Editing a nanobody against dynein light chain roadblock

The target is dynein light chain roadblock, from Amniota: QAEVEETLKRLQSQKGVQGIIVVNTEGIPIKSTMDNPTTTQYASLMHSFILKARSTVREIDPQNDLTFLRIRSKKNEIMVAPDKDYFLIVIQNPTE

The starting nanobody, numbered sequentially like the target: EVQLVESGGGLVQAGGSLRLSCVASGITDPAIIQAWYRQPPGNERDWVATILASLTLYADSVKGRFTVSRDNAKNTLYLQMNSLEPEDTATYYCWDIINQIWGQGTLVTVSS

Folding the sequences together gives this model.
Amino acid sequence: QAEVEETLKRLQSQKGVQGIIVVNTEGIPIKSTMDNPTTTQYASLMHSFILKARSTVREIDPQNDLTFLRIRSKKNEIMVAPDKDYFLIVIQNPTE
Amino acid sequence: EVQLVESGGGLVQAGGSLRLSCVASGITDPAIIQAWYRQPPGNERDWVATILASLTLYADSVKGRFTVSRDNAKNTLYLQMNSLEPEDTATYYCWDIINQIWGQGTLVTVSS
């Protein structure tokens, strides 16, 4: 939708945002502000990781489900928000 | 099913302040991208602010005056509006990117 695209443009223009990738439920990138090799790498790795994170949450408590994943490292923060039809990956600099 | 309900609108004099709330019912991810839009009378809906976790973005016309925030425990998105101007008069809507749904809006009228 137009609002989603406008939101991606606004987020990418923010200082500290390295990239934004929208991935379908099968792990295939459908929108990206990053180059193709980087997009493919993040989409594949984060899709695998979020599936494992989701199963881990459900194994600990079958009544629970993963809603958000945040990975903070020395050089960046990766945020993954799952959805029924997509998941959204945002890569940004760490907050100082 | 997710529903969004805005509240906190009303009549305020120029220079005043108002805080809008958008309460989400249903299952809402606390890290979801959510936004405020506004529709001035007789005009199209304009973007106001967006929040994703700790990242916030603002339209130039409201930067420095408006603050978007979220209380994840309450599933509530806020818009703190300071130094209000008559040009801020509009129906304010919240929007959720994950579910691609709009709230019904809350009217803010700023009088001179």

Every structure and binding outcome here comes from computation, not from experiment.

The first mutant combines L55F in the nanobody's CDR2 with I98G in CDR3. The original L55 rests against the target's Q14, and I98 against its D83. This mutant is a poorer predicted binder than the starting design, which stays in place. It cannot be positioned reliably on the target, so its contacts offer no explanation, though glycine does remove a side chain and may loosen CDR3.

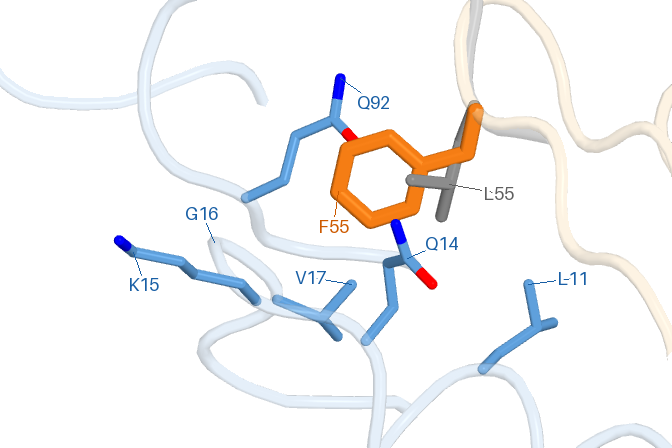
L55F near the target's L11, Q14 and V17, overlaid on the earlier pose, with the old side chain gray, the new one orange and target residues blue. Only one of the repeated predictions is pictured each time, with dashes for its possible hydrogen bonds; a bond that most other predictions lack is treated as absent in the text.

Next come L52P and I98M. L52, in CDR2, covers a hydrophobic patch formed by the target's L11, M79 and V90, while I98 meets D83. The pair is predicted to destabilize the complex and is dropped. Again the binding geometry is uncertain. Proline may distort the loop and cover the patch less well, but the methionine could also contribute.

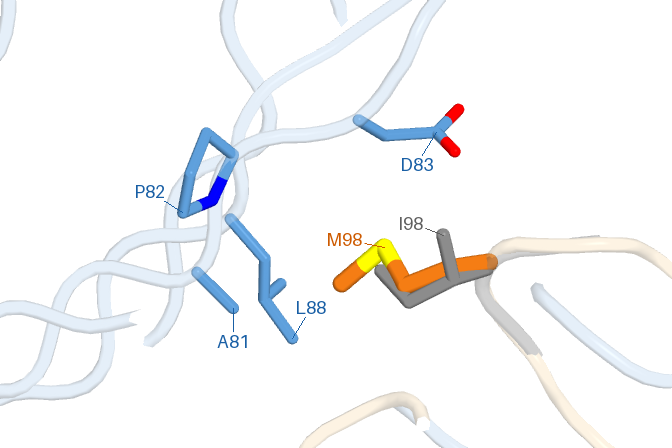
I98M beside the target's A81, P82, D83 and L88, overlaid on the earlier pose.

I97F and N99R both fall in CDR3, where I97 touches the target's helical residues V4 and T7, and N99 only grazes its D83. The result is a far better predicted binder, and it becomes the best design so far. F97 keeps the old contacts and reaches the target's L8, V22 and L88, while R99 forms a salt bridge with D83. The ring probably fills hydrophobic space between helix and sheet as the arginine supplies a matching charge. Either or both could account for the gain.

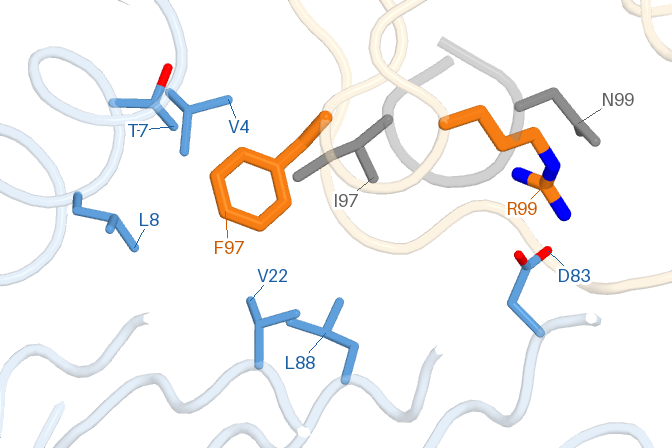
I97F and N99R with the target's V4, T7, L8, V22, D83 and L88.

On that background, I32L alters a CDR1 residue lying against the target's F68, A81 and L88, and L57Y a CDR2 residue spanning its R10, L11 and Q14. Predicted binding is poorer, so neither edit is kept. L32 misses F68 and Y57 misses R10. The binder's Q100 gains a hydrogen bond to the backbone of the target's Q1, but L55 leaves Q14 and F97 leaves L88. This combination seems to loosen the fit in several places.

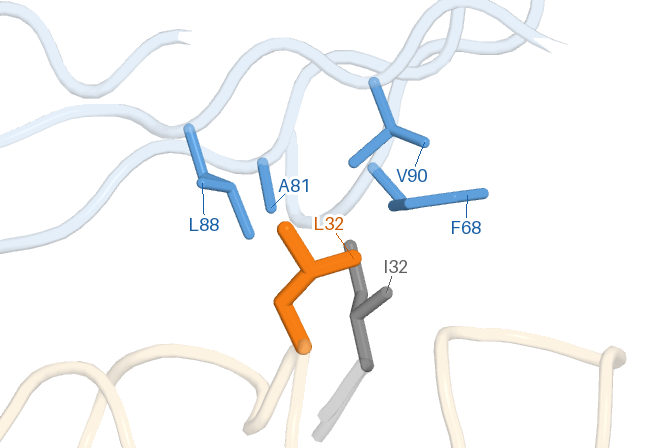
I32L among the target's F68, A81, L88 and V90.

Within CDR2, T50I replaces a residue with no consistent target contact, and L52G replaces the leucine on the target's L11 and V90. The mutant is predicted to destabilize the complex greatly and is discarded. No dependable pose emerges. Stripping the side chain from position 52 plausibly leaves the hydrophobic patch uncovered, although T50I may do harm too.

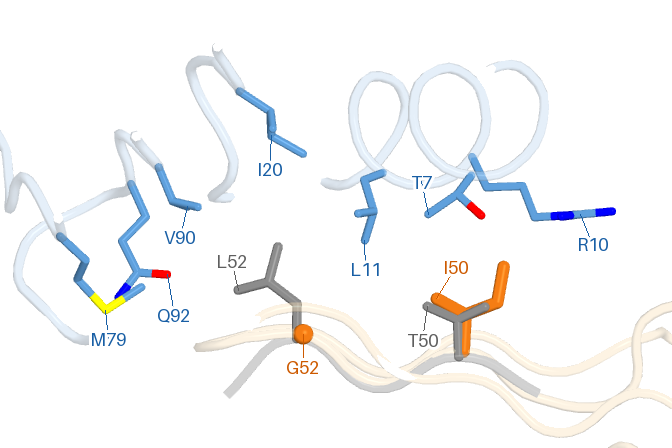
T50I and L52G near the target's T7, L11, M79 and V90, overlaid on the earlier pose.

Another mutant pairs I33L with L55Q. I33, in CDR1, sits against the target's L11 and L88, and L55 against Q14. This is a much poorer predicted binder than the best design so far, and its placement is too uncertain to read contacts from. Leucine is as hydrophobic as isoleucine but branches farther from the backbone, so shape at position 33 may matter.

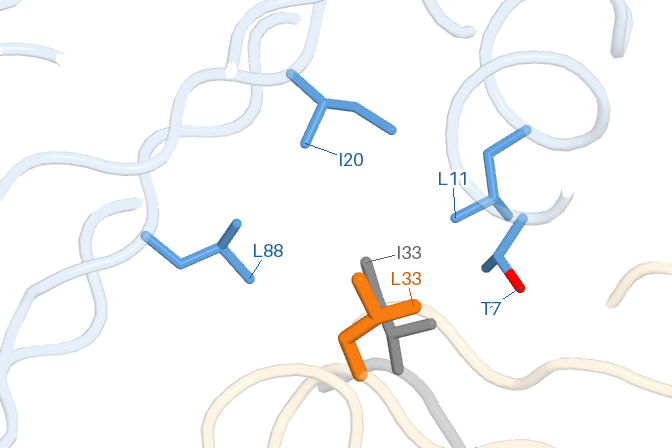
I33L with the target's T7, L11, I20 and L88.

D29E lengthens an acidic CDR1 residue close to the target's equally negative D83, and L52I reshapes the side chain on its L11 and V90. Together they are predicted to destabilize the complex and are set aside. The nanobody shifts. E29 forms a salt bridge with the target's R54 and a hydrogen bond to the K84 backbone, yet lies near both D65 and D83. I52 trades V90 for L88, the binder's I32 loses F68 and L88, and I33 loses L11. The new polar contacts apparently fail to repay the lost packing.

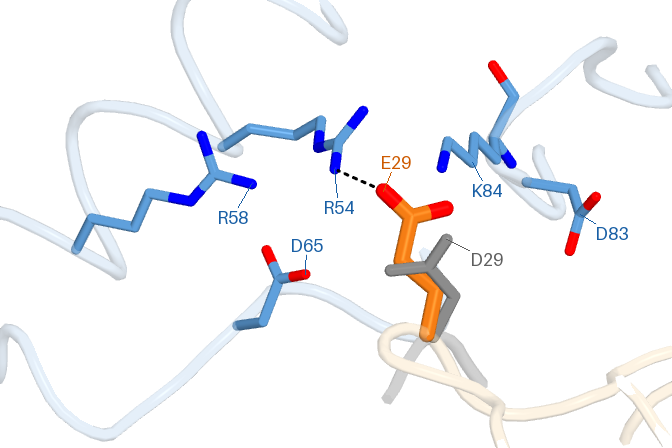
D29E with the target's R54, D65, D83 and K84, the old binder overlaid on the new pose.

I32E puts a charge where isoleucine meets the target's F68, A81 and L88, while F97I restores the original residue in place of the ring touching V4, T7, L8, V22 and L88. A far poorer predicted binder results, and the best design so far stands. There is no trustworthy pose, but burying a carboxylate among nonpolar groups and shrinking a hydrophobic anchor could each be costly.

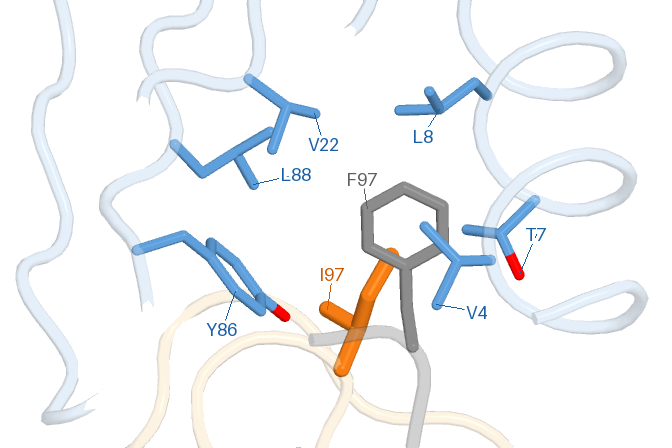
F97I among the target's V4, T7, L8, V22 and L88.

I33L returns, now with I98Q. In the best design so far, I33 contacts the target's L11 and L88, and I98 its Y86. The edits are predicted to destabilize the complex and are not retained. L33 exchanges L88 for T7, and Q98 touches A81 instead of Y86. The binder's I32 also loses L88, F97 loses V22, and the R99 salt bridge disappears, suggesting that these positions help seat their neighbors.

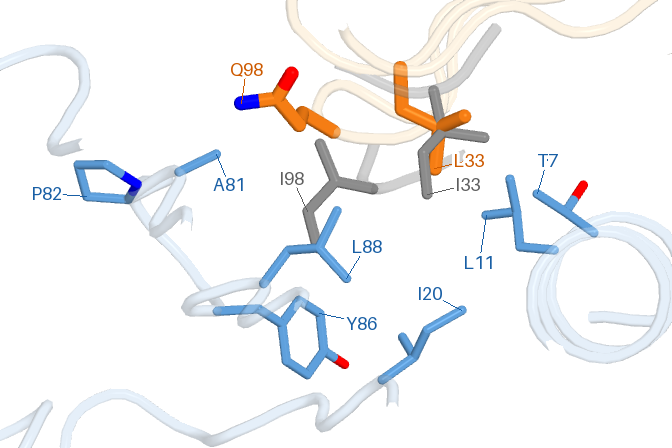
I33L and I98Q with the target's T7, L11, A81, Y86 and L88.

I33G removes the side chain on the target's L11 and L88, and L57F places a ring where leucine lies along R10, L11 and Q14. This mutant is a much poorer predicted binder and goes no further. It has no well-defined place on the target. A cavity left by glycine is a plausible cause, though the ring's effect cannot be separated out.

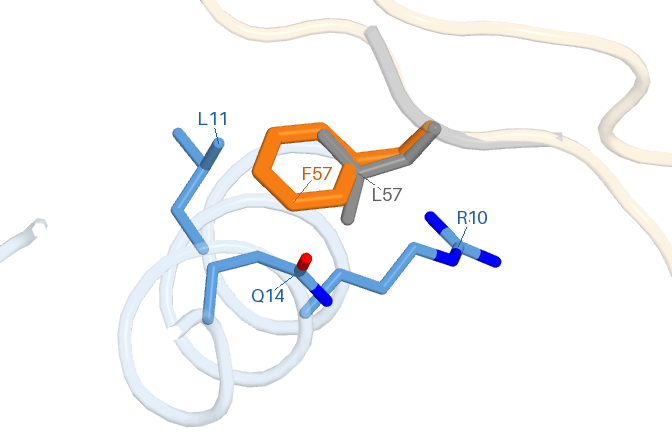
L57F beside the target's R10, L11 and Q14, overlaid on the earlier pose.

P30R changes a CDR1 proline touching the target's T67 and F68, and R99K changes the arginine paired with its D83. The mutant is predicted to stabilize the complex and takes over as the best design so far. K99 preserves the salt bridge. R30 lies against F68 but brings its positive charge near the target's R70. These contacts do not readily explain the improvement; removing proline may let CDR1 settle more comfortably.

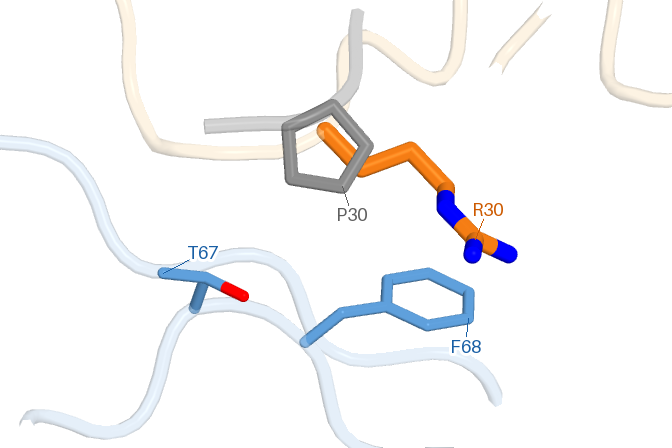
P30R with the target's T67 and F68.

From there, R30K swaps the arginine on the target's F68, and I32T the isoleucine against F68, M79, A81 and L88. The outcome is a poorer predicted binder, so both are dropped. K30 merely brushes T67, T32 retains only A81, and the binder's F97 loses L88. Threonine is probably too small and polar to cover this stretch of sheet, and lysine does not reproduce arginine's contact.

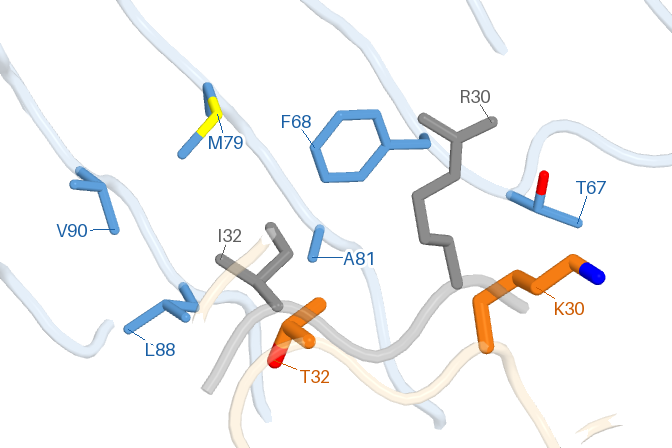
R30K and I32T with the target's T67, F68, M79, A81 and L88.

L55Q and L57Y now appear together, replacing the CDR2 leucines on the target's Q14 and on its R10, L11 and Q14, respectively. Predicted binding is about unchanged, and the best design so far remains. Q55 makes a hydrogen bond with the target's Q92, Y57 keeps L11 and Q14, and the binder's I98 loses L88. Both edits were in poorer mutants earlier, so their effects seem to depend on the accompanying changes.

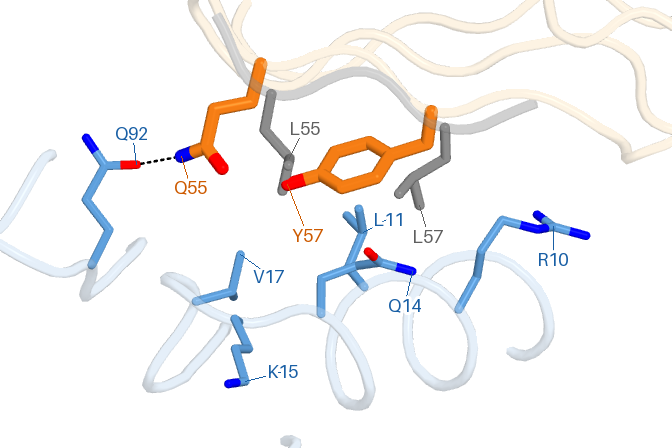
L55Q and L57Y with the target's R10, L11, Q14 and Q92.

L52F enlarges the residue on the target's L11 and V90, while F97I shrinks the one reaching from V4 and T7 to L8, V22 and L88. The pair is predicted to destabilize the complex severely and is rejected. In a shifted pose, F52 trades L11 for L88, I97 keeps only V4 and T7, and the binder's I32 loses M79. An extra ring in CDR2 apparently cannot substitute for the one in CDR3.

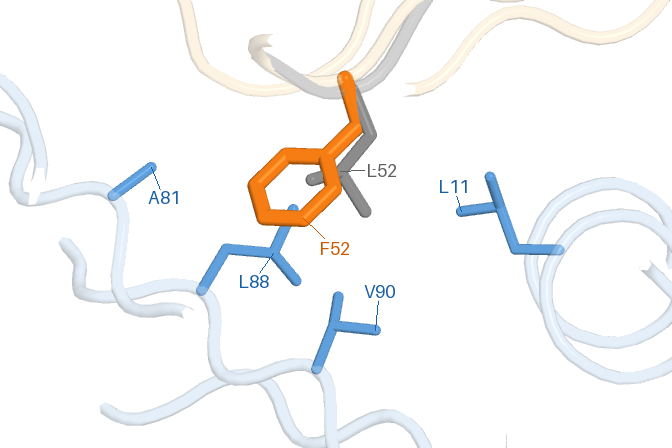
L52F with the target's L11, A81, L88 and V90, the old binder overlaid on the new pose.

L52V shortens that same leucine on the target's L11 and V90, and L55R replaces the one on Q14. This makes a poorer predicted binder, which is not carried forward. R55 forms hydrogen bonds to the target's Q92 and K15 backbone, but V52 no longer reaches V90. The nanobody moves, and its R30 and I32 both leave F68. Lost hydrophobic contact seems to outweigh the added bonds.

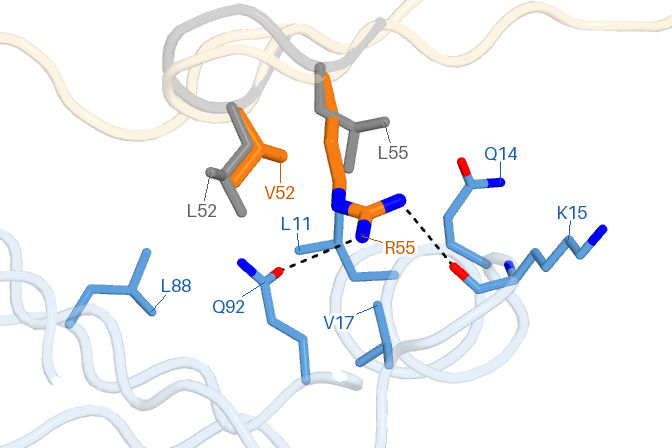
L52V and L55R with the target's L11, Q14, K15 and Q92, the old binder overlaid on the new pose.

With L55G and I98F, the residues replaced touch the target's Q14 and its D83, Y86 and L88, respectively. The mutant is predicted to destabilize the complex, leaving the best design so far unchanged. G55 makes no lasting contact, while F98 meets the target's V22, Y86 and L88. The binder's I32 picks up D83, but it and R30 again lose F68. The larger ring may nudge CDR1 aside.

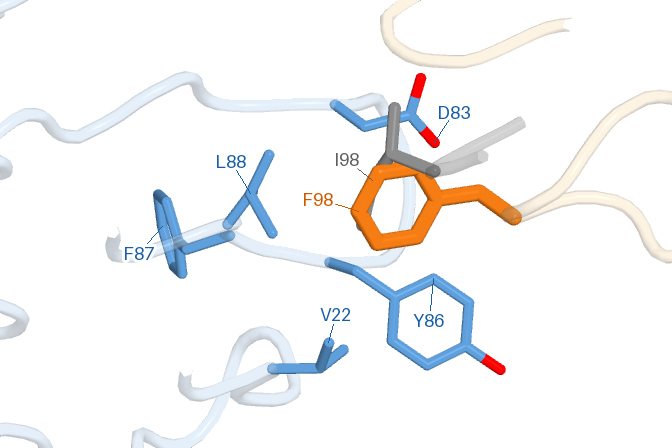
I98F with the target's V22, D83, Y86 and L88.

D29Y removes the negative charge near the target's D83, and L57D adds one where leucine touches R10, L11 and Q14. This mutant is neither a clearly better nor a clearly poorer predicted binder, so it is not adopted. Y29 leans on D83, and D57 retains only Q14, with no salt bridge to R10. The binder's I33 gains I20 and T50 gains L11. Relieved repulsion and new packing may offset what position 57 gives up.

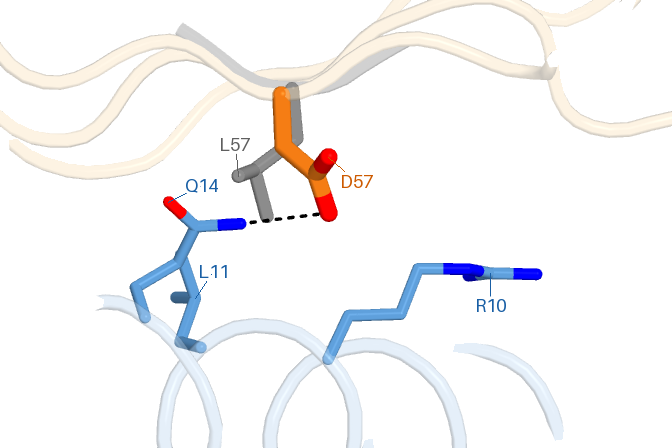
L57D beside the target's R10, L11 and Q14.

L55Y replaces the leucine on the target's Q14, and W95R the CDR3 tryptophan lying along its E3, V4 and T7. Their predicted effect is to destabilize the complex sharply, and neither is kept. The pose cannot be established. Arginine could in principle pair with E3, but it would poorly replace a broad ring against the helix; the tyrosine may also contribute.

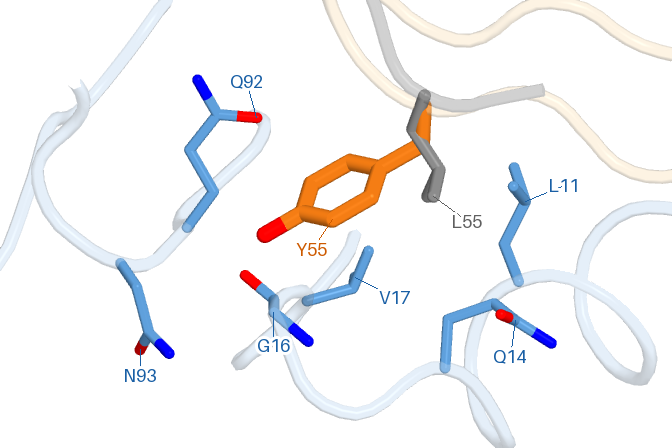
L55Y near the target's L11, Q14, V17 and Q92, overlaid on the earlier pose.

D29G and I32L both alter CDR1, where D29 sits near the target's acidic D83 and I32 contacts its F68, M79, A81 and L88. This is a better predicted binder, and both edits are kept. L32 holds all of those contacts, including the F68 it missed in the earlier mutant, while G29 skims T67 and P82. The binder's R30 gains a backbone-to-backbone hydrogen bond with the target's T67, and I33 reaches I20. Less charge repulsion and a more flexible loop may allow a closer fit, though neither edit is tested alone.

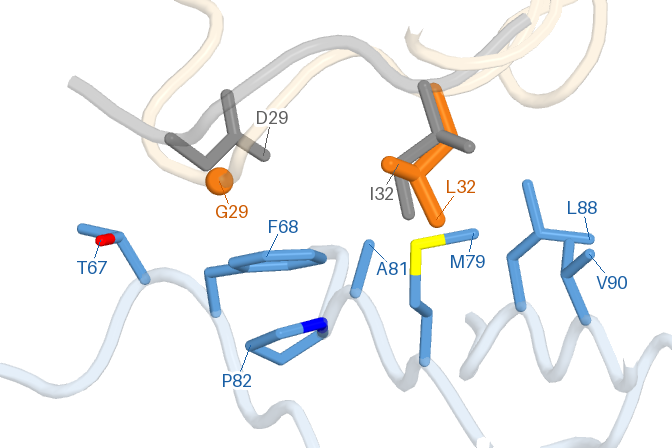
D29G and I32L with the target's T67, F68, M79, A81, P82 and L88.

That mutant is the best design overall. It carries D29G, P30R, I32L, I97F and N99K, and is a far better predicted binder than the start, with a confidently modelled interface.

Its sequence is: EVQLVESGGGLVQAGGSLRLSCVASGITGRALIQAWYRQPPGNERDWVATILASLTLYADSVKGRFTVSRDNAKNTLYLQMNSLEPEDTATYYCWDFIKQIWGQGTLVTVSS

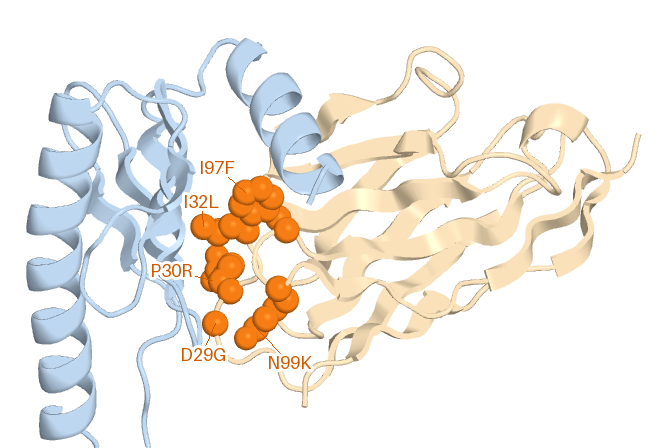
The final complex, with the target pale blue, the binder pale orange and side chains that differ from the start as orange spheres.

For this target, the predictions favor close hydrophobic coverage of the first helix and the adjoining sheet. The binder's F97 reaches between them to the target's L8, V22 and L88, with W95 along the helix. Aliphatic side chains cover the rest: leucine or isoleucine at 32 against F68, M79, A81 and L88, isoleucine at 33 against L11, I20 and L88, leucine at 52 against L11 and V90, and isoleucine at 98 beside Y86.

Near the target's D83, the predictions favor lysine or arginine at binder position 99 and glycine rather than an acid at 29, alongside a CDR1 backbone that can bond to T67. Binder positions 55 and 57 tolerate some polar replacements, without a predicted gain.

The changes to avoid are small polar or acidic residues at 32, a smaller side chain at 97, loss of W95, and reshaping 33, 52 or 98. Because the edits come in pairs, these are patterns rather than isolated effects, but new hydrogen bonds and salt bridges repeatedly fail to improve predicted binding when hydrophobic packing is lost along the way.